Antibody Fv design against a PEGA domain-containing protein

The target is a PEGA domain-containing protein from Rhodospirillales.

Target sequence: MKTRTLSLLALLALAACTYPTTTVRTVDTRPQLAFANASPTAVLLVNGVSMGPVSSFDGKNRTLQLDRGTHKVEVQDGGRLVFSQSVYLGDDMTKTITLPN

Starting Fv, with each chain numbered sequentially: VH: EVQLQESGPSLVKPSQTLSLTCSVTGDSITSYYWSWIRKFPGNKLEYMGYIYGEDSAVYHPSLKSRISITRDTSKNQHYLQLSSVTTEDTATYYCANSVNNYWGEGTLVTVSA VL: DIVLTQSPATLSVTPGDSVSLSCRASQSVFLFLHWYQQKSHESPRLLIKYGSTLASGIPSRFSGSGSGTDFTLSINSVETEDFGMYFCQQTLRTVQTFGGGTKLEIK

Computed backbone of the complex, before any changes:
Amino acid sequence: MKTRTLSLLALLALAACTYPTTTVRTVDTRPQLAFANASPTAVLLVNGVSMGPVSSFDGKNRTLQLDRGTHKVEVQDGGRLVFSQSVYLGDDMTKTITLPN
Amino acid sequence: EVQLQESGPSLVKPSQTLSLTCSVTGDSITSYYWSWIRKFPGNKLEYMGYIYGEDSAVYHPSLKSRISITRDTSKNQHYLQLSSVTTEDTATYYCANSVNNYWGEGTLVTVSA
Amino acid sequence: DIVLTQSPATLSVTPGDSVSLSCRASQSVFLFLHWYQQKSHESPRLLIKYGSTLASGIPSRFSGSGSGTDFTLSINSVETEDFGMYFCQQTLRTVQTFGGGTKLEIK
Repeated sequence: MKTRTLSLLALLALAACTYPTTTVRTVDTRPQLAFANASPTAVLLVNGVSMGPVSSFDGKNRTLQLDRGTHKVEVQDGGRLVFSQSVYLGDDMTKTITLPN
Repeated sequence: EVQLQESGPSLVKPSQTLSLTCSVTGDSITSYYWSWIRKFPGNKLEYMGYIYGEDSAVYHPSLKSRISITRDTSKNQHYLQLSSVTTEDTATYYCANSVNNYWGEGTLVTVSA
Repeated sequence: DIVLTQSPATLSVTPGDSVSLSCRASQSVFLFLHWYQQKSHESPRLLIKYGSTLASGIPSRFSGSGSGTDFTLSINSVETEDFGMYFCQQTLRTVQTFGGGTKLEIK
């Protein structure tokens, strides 16, 4: 019968038609971390992991992308620990830390 | 004028735990990371690990199951423990902050039955 | 792990010769490469820090060059007290590593 066939095709067509391919444009909103006044001999540790030279994360050429939340940020320079703080990073922010001389 | 001195046993039996103390004078240990480095017969150096911050430690992956580096800031000392030793752990052990040229005199530890 | 490859393994020279020792990193260590000397029965001694900076109290006949992956320690006019082991170390990455060493010996 036309009515049963139309109901089944209409349900399949509605599922197909009402299920658009959503191109979700996921902008990466994860926070960015940068540093000012970085010595060329300073090394960055985040949560105990070496991230490389702090001077690489100058906010102009490169930033360090991290997950939202609190991170232990430490800087070693010349065999010394010169900066150590727990730092909160929120989405869509770039935080710049000015290192002490 | 920072000075480091290793202390501990010079002979350890296989399967025992090697325990060494590094005593630091001339500055507070809280401003530095402190390392343990060993030299094997044959003149090979191995960076064993270091301690920094609030007792955070980083270890060589090959040692991670058997090594512990700790510190006591009130005594200005840091410590190495290496468990389940074998004759392959025979080495001269140094405590150090190498980039500041702070080295202990080194202590030879022999692992022998 | 960053592997540091030192070459040659042994270098036999006469005092007065000028020599170069190589350290090559398996990946860039930027300037975080240091050179040490260790003589028999002594603790290691820092010679060069950060690729090219002469450490305090080290004679000017020692010099360092390079960055990234290829580093050189040069000794201009080797003296008799210079014989011994030479090691490079990288301090960029967790875990830090040493090269296998170069033995500088009298010919």

Nothing here is measured in an assay; all structures and effects on binding are model predictions.

Round 1 tries heavy Y32V in CDR-H1. The variant seems, by prediction, to bind less strongly than the starting design. Heavy Tyr32 lies against target Arg80 and hydrogen-bonds to it, whereas the shorter valine makes no lasting contact and the Fv docks differently. The starting design remains the current lead.

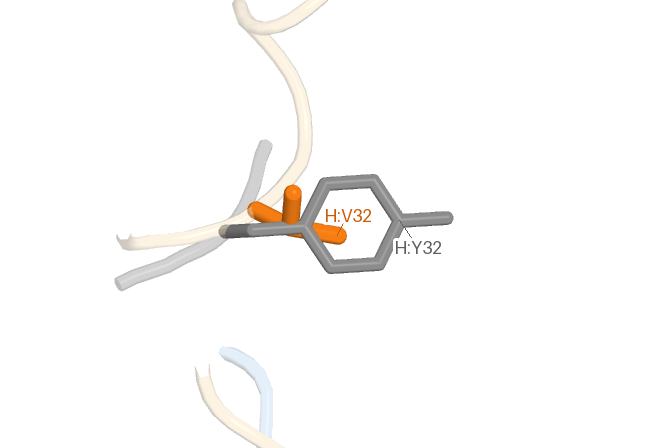
Heavy Y32V, with the old binder laid onto the new pose; close-ups show the old side chain in gray, the new one in orange and any nearby target residues in blue. Dashes in these pictures mark polar contacts in a single prediction; some don't hold up in repeat predictions, and the text doesn't count them.

Round 2 tries heavy N100R in CDR-H3. Modeling suggests that the binder loses affinity. Heavy Asn100 hydrogen-bonds to the backbone of target Gly78; here the arginine finds no stable partner and the pose shifts. The replacement is not kept.

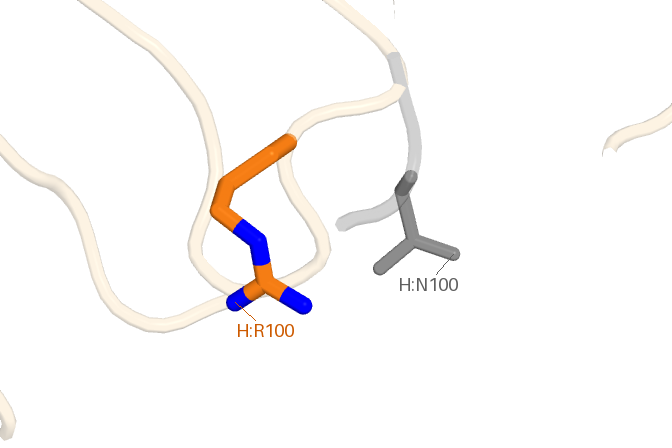
Heavy N100R, with the old binder laid onto the new pose.

In round 3, light F32L, applied to CDR-L1, yields a much looser predicted binder and is dropped. Light Phe32 rests against target Thr41, Ala42, Val43 and Pro53. With leucine the Fv cannot be placed reliably, which suggests that this patch needs the broad, flat ring.

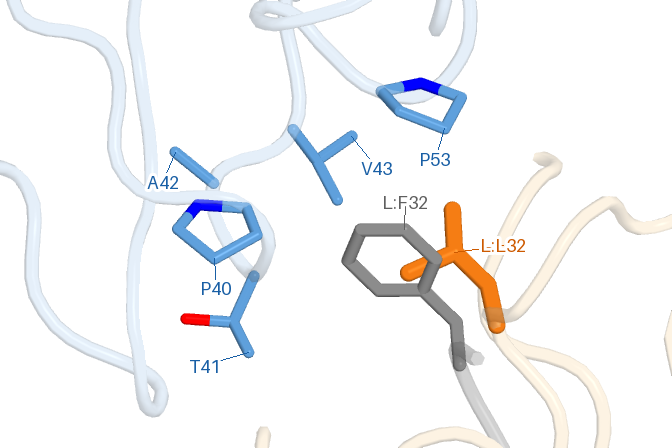
Light F32L with target Pro40, Thr41, Ala42, Val43 and Pro53.

In round 4, the sequence containing heavy Y50W/E54Y and light F30Y/F32V is predicted to bind far more loosely and is set aside. Beforehand, heavy Tyr50 in CDR-H2 grazes target Leu45 and Gln76, heavy Glu54 has no regular partner, and both light phenylalanines touch target Pro53. The variant gives no trustworthy pose. Losing the light Phe32 ring again is a plausible cause, but the replacements cannot be separated.

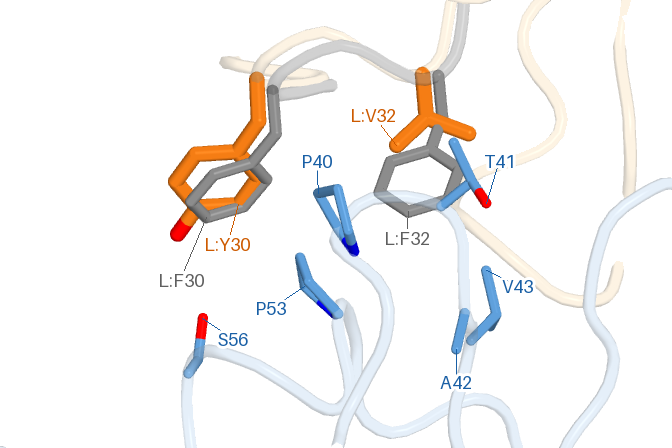
Light F30Y/F32V, with the variant laid onto the earlier pose, beside target Thr41, Ala42, Val43 and Pro53.

Round 5 tries heavy D27N/Y33V/E54V/N97S, spread over the heavy CDRs. In the model, this variant appears to bind less strongly than the current lead, which stays. Heavy Val33 still meets target Gln76 but trades packing against Gly79 for a backbone hydrogen bond. Heavy Ser97 loses the bond that asparagine makes to the backbone of target Gly79. Heavy position 27 gives up a faint contact with target Arg80, and heavy position 54 remains unengaged. Smaller side chains may fit less well around target Gly79.

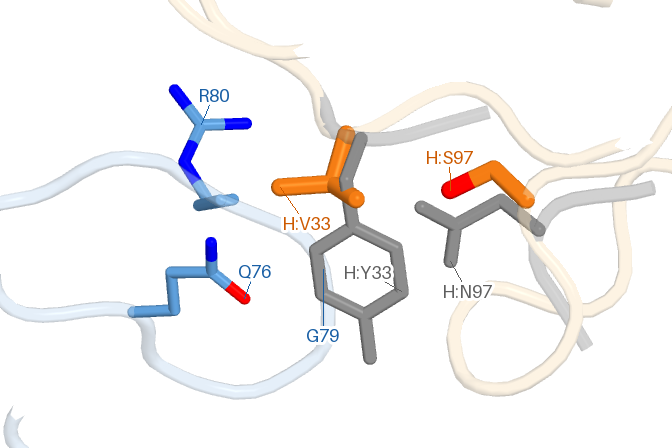
Heavy Y33V/N97S with target Gln76, Gly79 and Arg80.

Round 6 tries heavy Y33F in CDR-H1. Modeling suggests that the binder gains affinity. Heavy Phe33 keeps the tyrosine's packing against target Gln76 and Gly79, extends it to Arg80 and Leu81, and adds a backbone-to-backbone hydrogen bond with Gly79. Without its hydroxyl, the ring probably settles more easily beside the nonpolar leucine. This variant becomes the current lead.

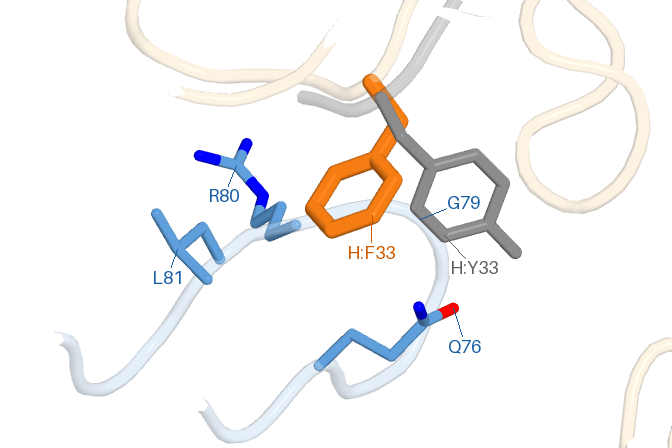
Heavy Y33F with target Gln76, Gly79, Arg80 and Leu81.

In round 7, heavy S31K, applied to CDR-H1, yields a binder predicted to be about equivalent to the current lead. Lysine, like serine, only brushes target Arg80. Heavy Tyr32 loses its hydrogen bond to that arginine, apparently at little cost. The replacement is not carried forward.

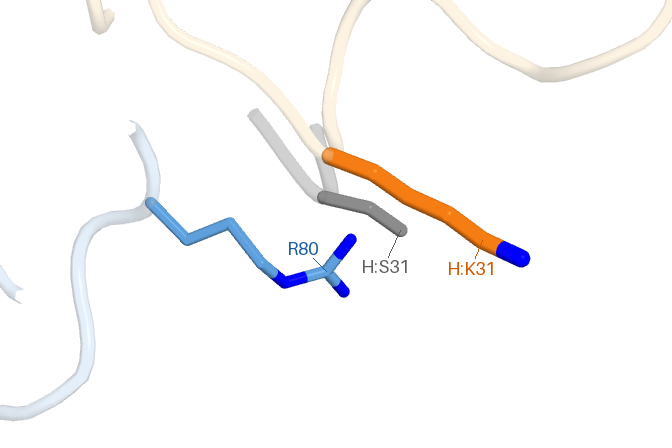
Heavy S31K with target Arg80.

In round 8, the sequence containing heavy N100G is expected to bind with roughly unchanged tightness. Glycine loses the hydrogen bond to target Gly78, heavy Tyr32 lets go of target Arg80, and heavy Phe33 loses its backbone bond to target Gly79. New packing may compensate, with heavy Tyr50 against target Gln76 and light Leu31 against target Pro40. The current lead stands.

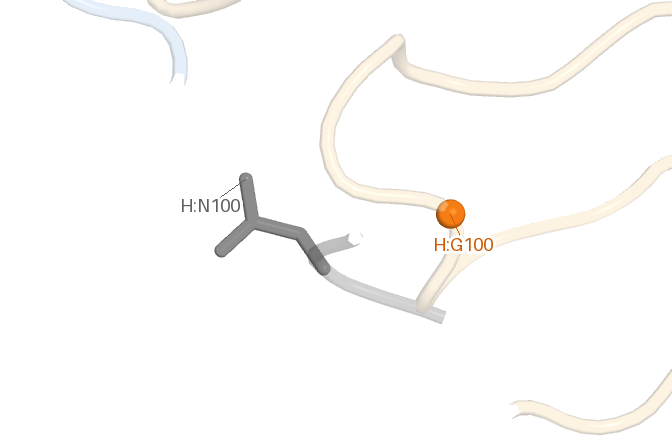
Heavy N100G, with the old binder laid onto the new pose.

Round 9 tries heavy S31A/F33K/Y50A/N97L. The prediction is that this variant binds far less strongly than the current lead, so it is dropped. Heavy Lys33 holds on to target Gly79 but loses the ring's packing against Gln76, Arg80 and Leu81. Heavy Leu97 touches target Gly79 without the former hydrogen bond, heavy Ala50 makes no lasting contact, and heavy Tyr52 comes away from target Glu74 and Leu81. A new backbone bond from heavy Ala31 to target Leu81 seems too little to offset these losses.

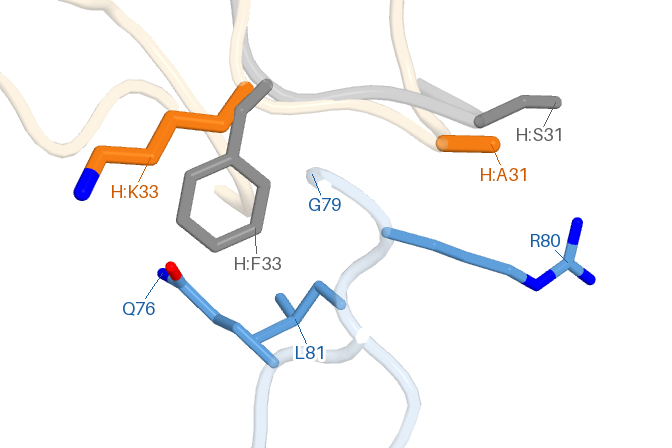
Heavy S31A/F33K with target Gln76, Gly79, Arg80 and Leu81.

Round 10 tries heavy Y32L. Modeling points to a loss of affinity, and the tyrosine stays. As with valine, contact with target Arg80 disappears and the Fv binds in another pose. A hydrophobic side chain alone seems insufficient, perhaps because arginine's flat, charged group favors an aromatic face.

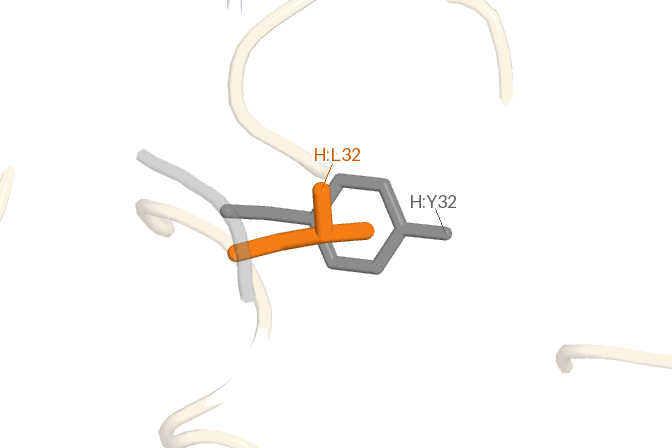
Heavy Y32L, with the old binder laid onto the new pose.

In round 11, heavy S31R/S56N/N100R and light R93S, applied together, yield a tighter predicted binder, which becomes the current lead. Heavy Arg100 preserves the hydrogen bond to the backbone of target Gly78 and adds packing against Gly78 and Arg80, despite the like charge. Heavy Arg31 skims target Gly79, Arg80 and Leu81, while heavy Tyr32 loses its hydrogen bond to Arg80. In CDR-H2, heavy Asn56 exchanges serine's bond to target Lys72 for a faint contact with Glu74. Light position 93, in CDR-L3, grazes target Ser50 before and after. Since heavy N100R alone fares worse in round 2, its effect probably depends on its surroundings, and no single replacement can take the credit.

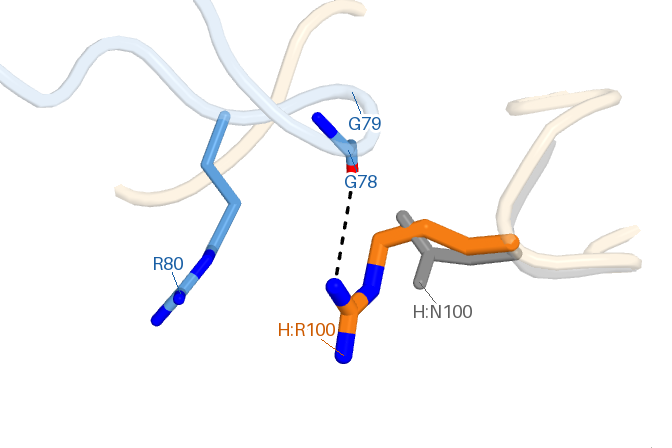
Heavy N100R with target Gly78, Gly79 and Arg80.

In round 12, the sequence containing heavy F33Y/N56S and light L31I/S93R is computed to bind far more loosely and is discarded. Heavy Tyr33 keeps the backbone bond to target Gly79 but no longer presses against Arg80 and Leu81, and light Thr94 leaves target Leu45. Meanwhile heavy Ser56 regains its bond to target Lys72, heavy Arg100 adds contact with target Gly79, and both light replacements remain peripheral. The result fits the preference for phenylalanine in round 6 without isolating it.

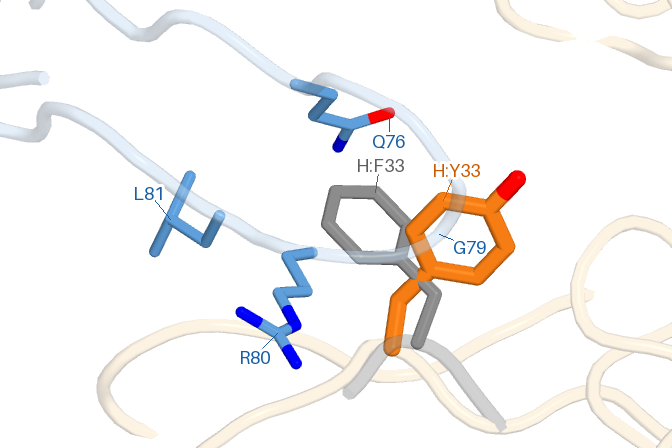
Heavy F33Y with target Gln76, Gly79, Arg80 and Leu81.

Round 13 tries heavy R100K. It seems from the model that this variant binds far less strongly than the current lead. Lysine keeps the charge but loses the contacts with target Gly78 and Arg80, and the pose changes. In this setting, arginine's planar, hydrogen-bonding tip likely matters more than its charge. Arginine stays.

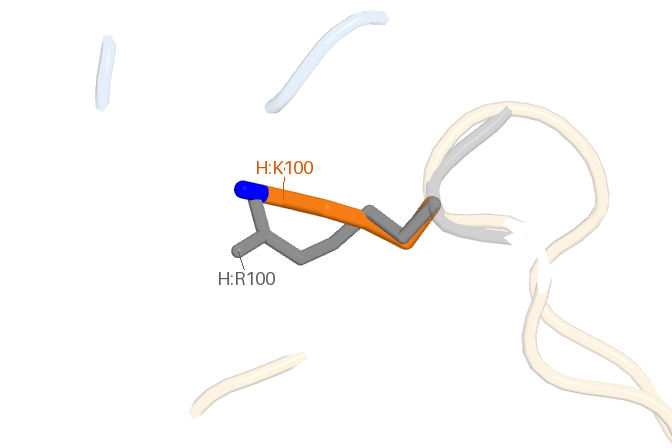
Heavy R100K, with the old binder laid onto the new pose.

Round 14 tries light F30D in CDR-L1. Modeling suggests a gain in affinity, and the variant becomes the current lead. Aspartate sits against target Pro53 as phenylalanine does, so the local contacts do not explain the result. Elsewhere, heavy Arg31 gains a backbone hydrogen bond with target Leu81, and heavy Phe33 and Tyr52 reach target Leu45 as light Thr94 leaves it. A subtle resettling of the Fv may be responsible.

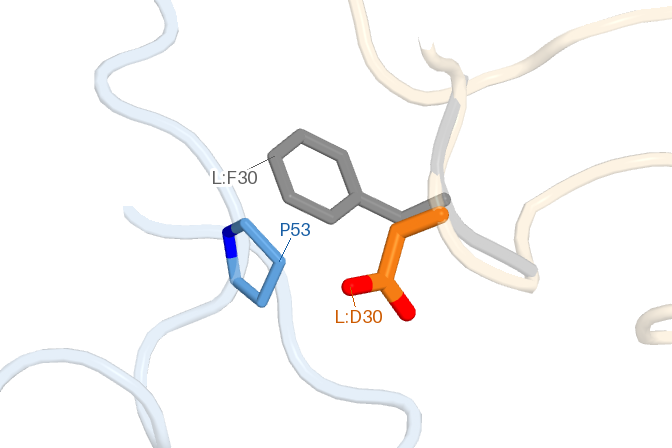
Light F30D with target Pro53.

In round 15, applying heavy R31K/Y32S and light F32W/S93H yields a far looser predicted binder, which is not kept. The Fv docks differently. Light Trp32 retains target Val43 but leaves Thr41, Ala42 and Pro53 for Leu45 and Gln76. Heavy Lys31 loses the backbone bond to target Leu81 and only brushes Asn47, while heavy Ser32 and light His93 make no stable contact. Either the enlarged light-chain ring or the missing heavy-chain ring could be behind the move.

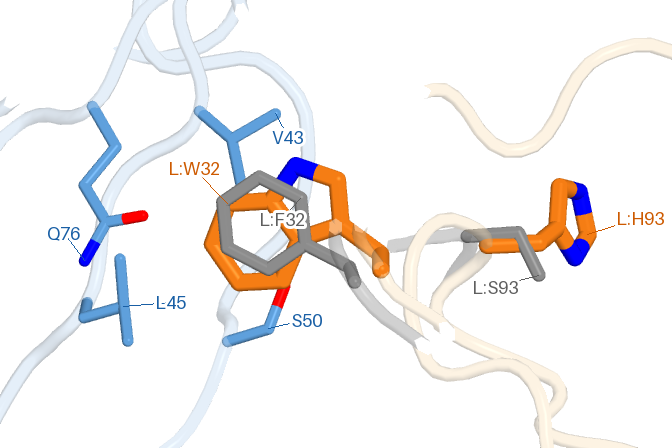
Light F32W/S93H, with the old binder laid onto the new pose, beside target Val43, Leu45, Ser50 and Gln76.

In round 16, the sequence containing heavy Y32H is predicted to bind far more loosely, leaving the current lead in place. Histidine fails to keep tyrosine's packing against target Arg80, and the pose changes. Its smaller, more polar ring is probably a poorer partner for arginine.

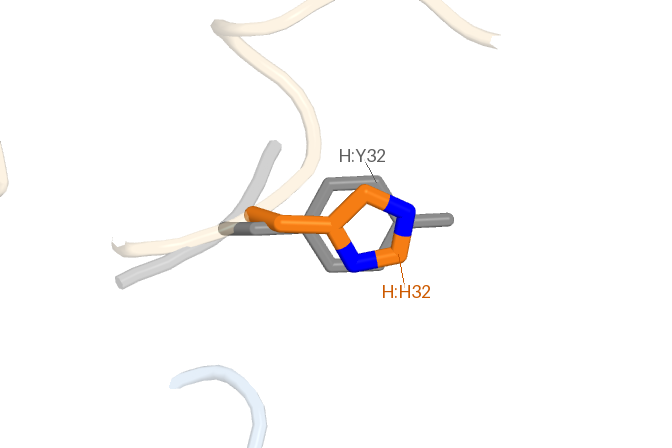
Heavy Y32H, with the old binder laid onto the new pose.

The best design overall comes from round 14 and carries heavy S31R/Y33F/S56N/N100R and light F30D/R93S. It is predicted to bind far better than the starting design, with a confidently modeled interface.

Final sequence: VH: EVQLQESGPSLVKPSQTLSLTCSVTGDSITRYFWSWIRKFPGNKLEYMGYIYGEDNAVYHPSLKSRISITRDTSKNQHYLQLSSVTTEDTATYYCANSVRNYWGEGTLVTVSA VL: DIVLTQSPATLSVTPGDSVSLSCRASQSVDLFLHWYQQKSHESPRLLIKYGSTLASGIPSRFSGSGSGTDFTLSINSVETEDFGMYFCQQTLSTVQTFGGGTKLEIK

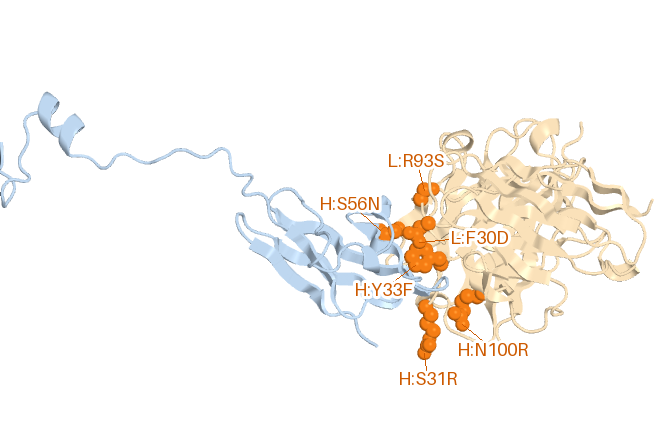
The whole final complex, with the target in pale blue, the binder in pale orange and side chains that differ from the start as orange spheres.

The predictions favor a binder whose heavy chain grips the target from Gly78 to Leu81. They prefer tyrosine at heavy position 32, seemingly more for packing against target Arg80 than for hydrogen bonding, and phenylalanine at heavy position 33, reaching target Leu45 and Leu81. Heavy Asn97 and Arg100 donate hydrogen bonds to the backbone of target Gly79 and Gly78, though that arginine is favored only alongside other replacements. Heavy Tyr52 adds packing and a hydrogen bond to target Glu74.

On the light chain, the predictions favor Phe32 over target Thr41, Ala42, Val43 and Pro53, with aspartate preferred to phenylalanine at light position 30. Light Tyr50 hydrogen-bonds to target Gly78, and light Leu92 and Thr94 to target Ser50, although no round varies them. The clearest things to avoid are aliphatic residues or histidine at heavy position 32, a smaller aliphatic residue at light position 32, and lysine as a stand-in for heavy Arg100.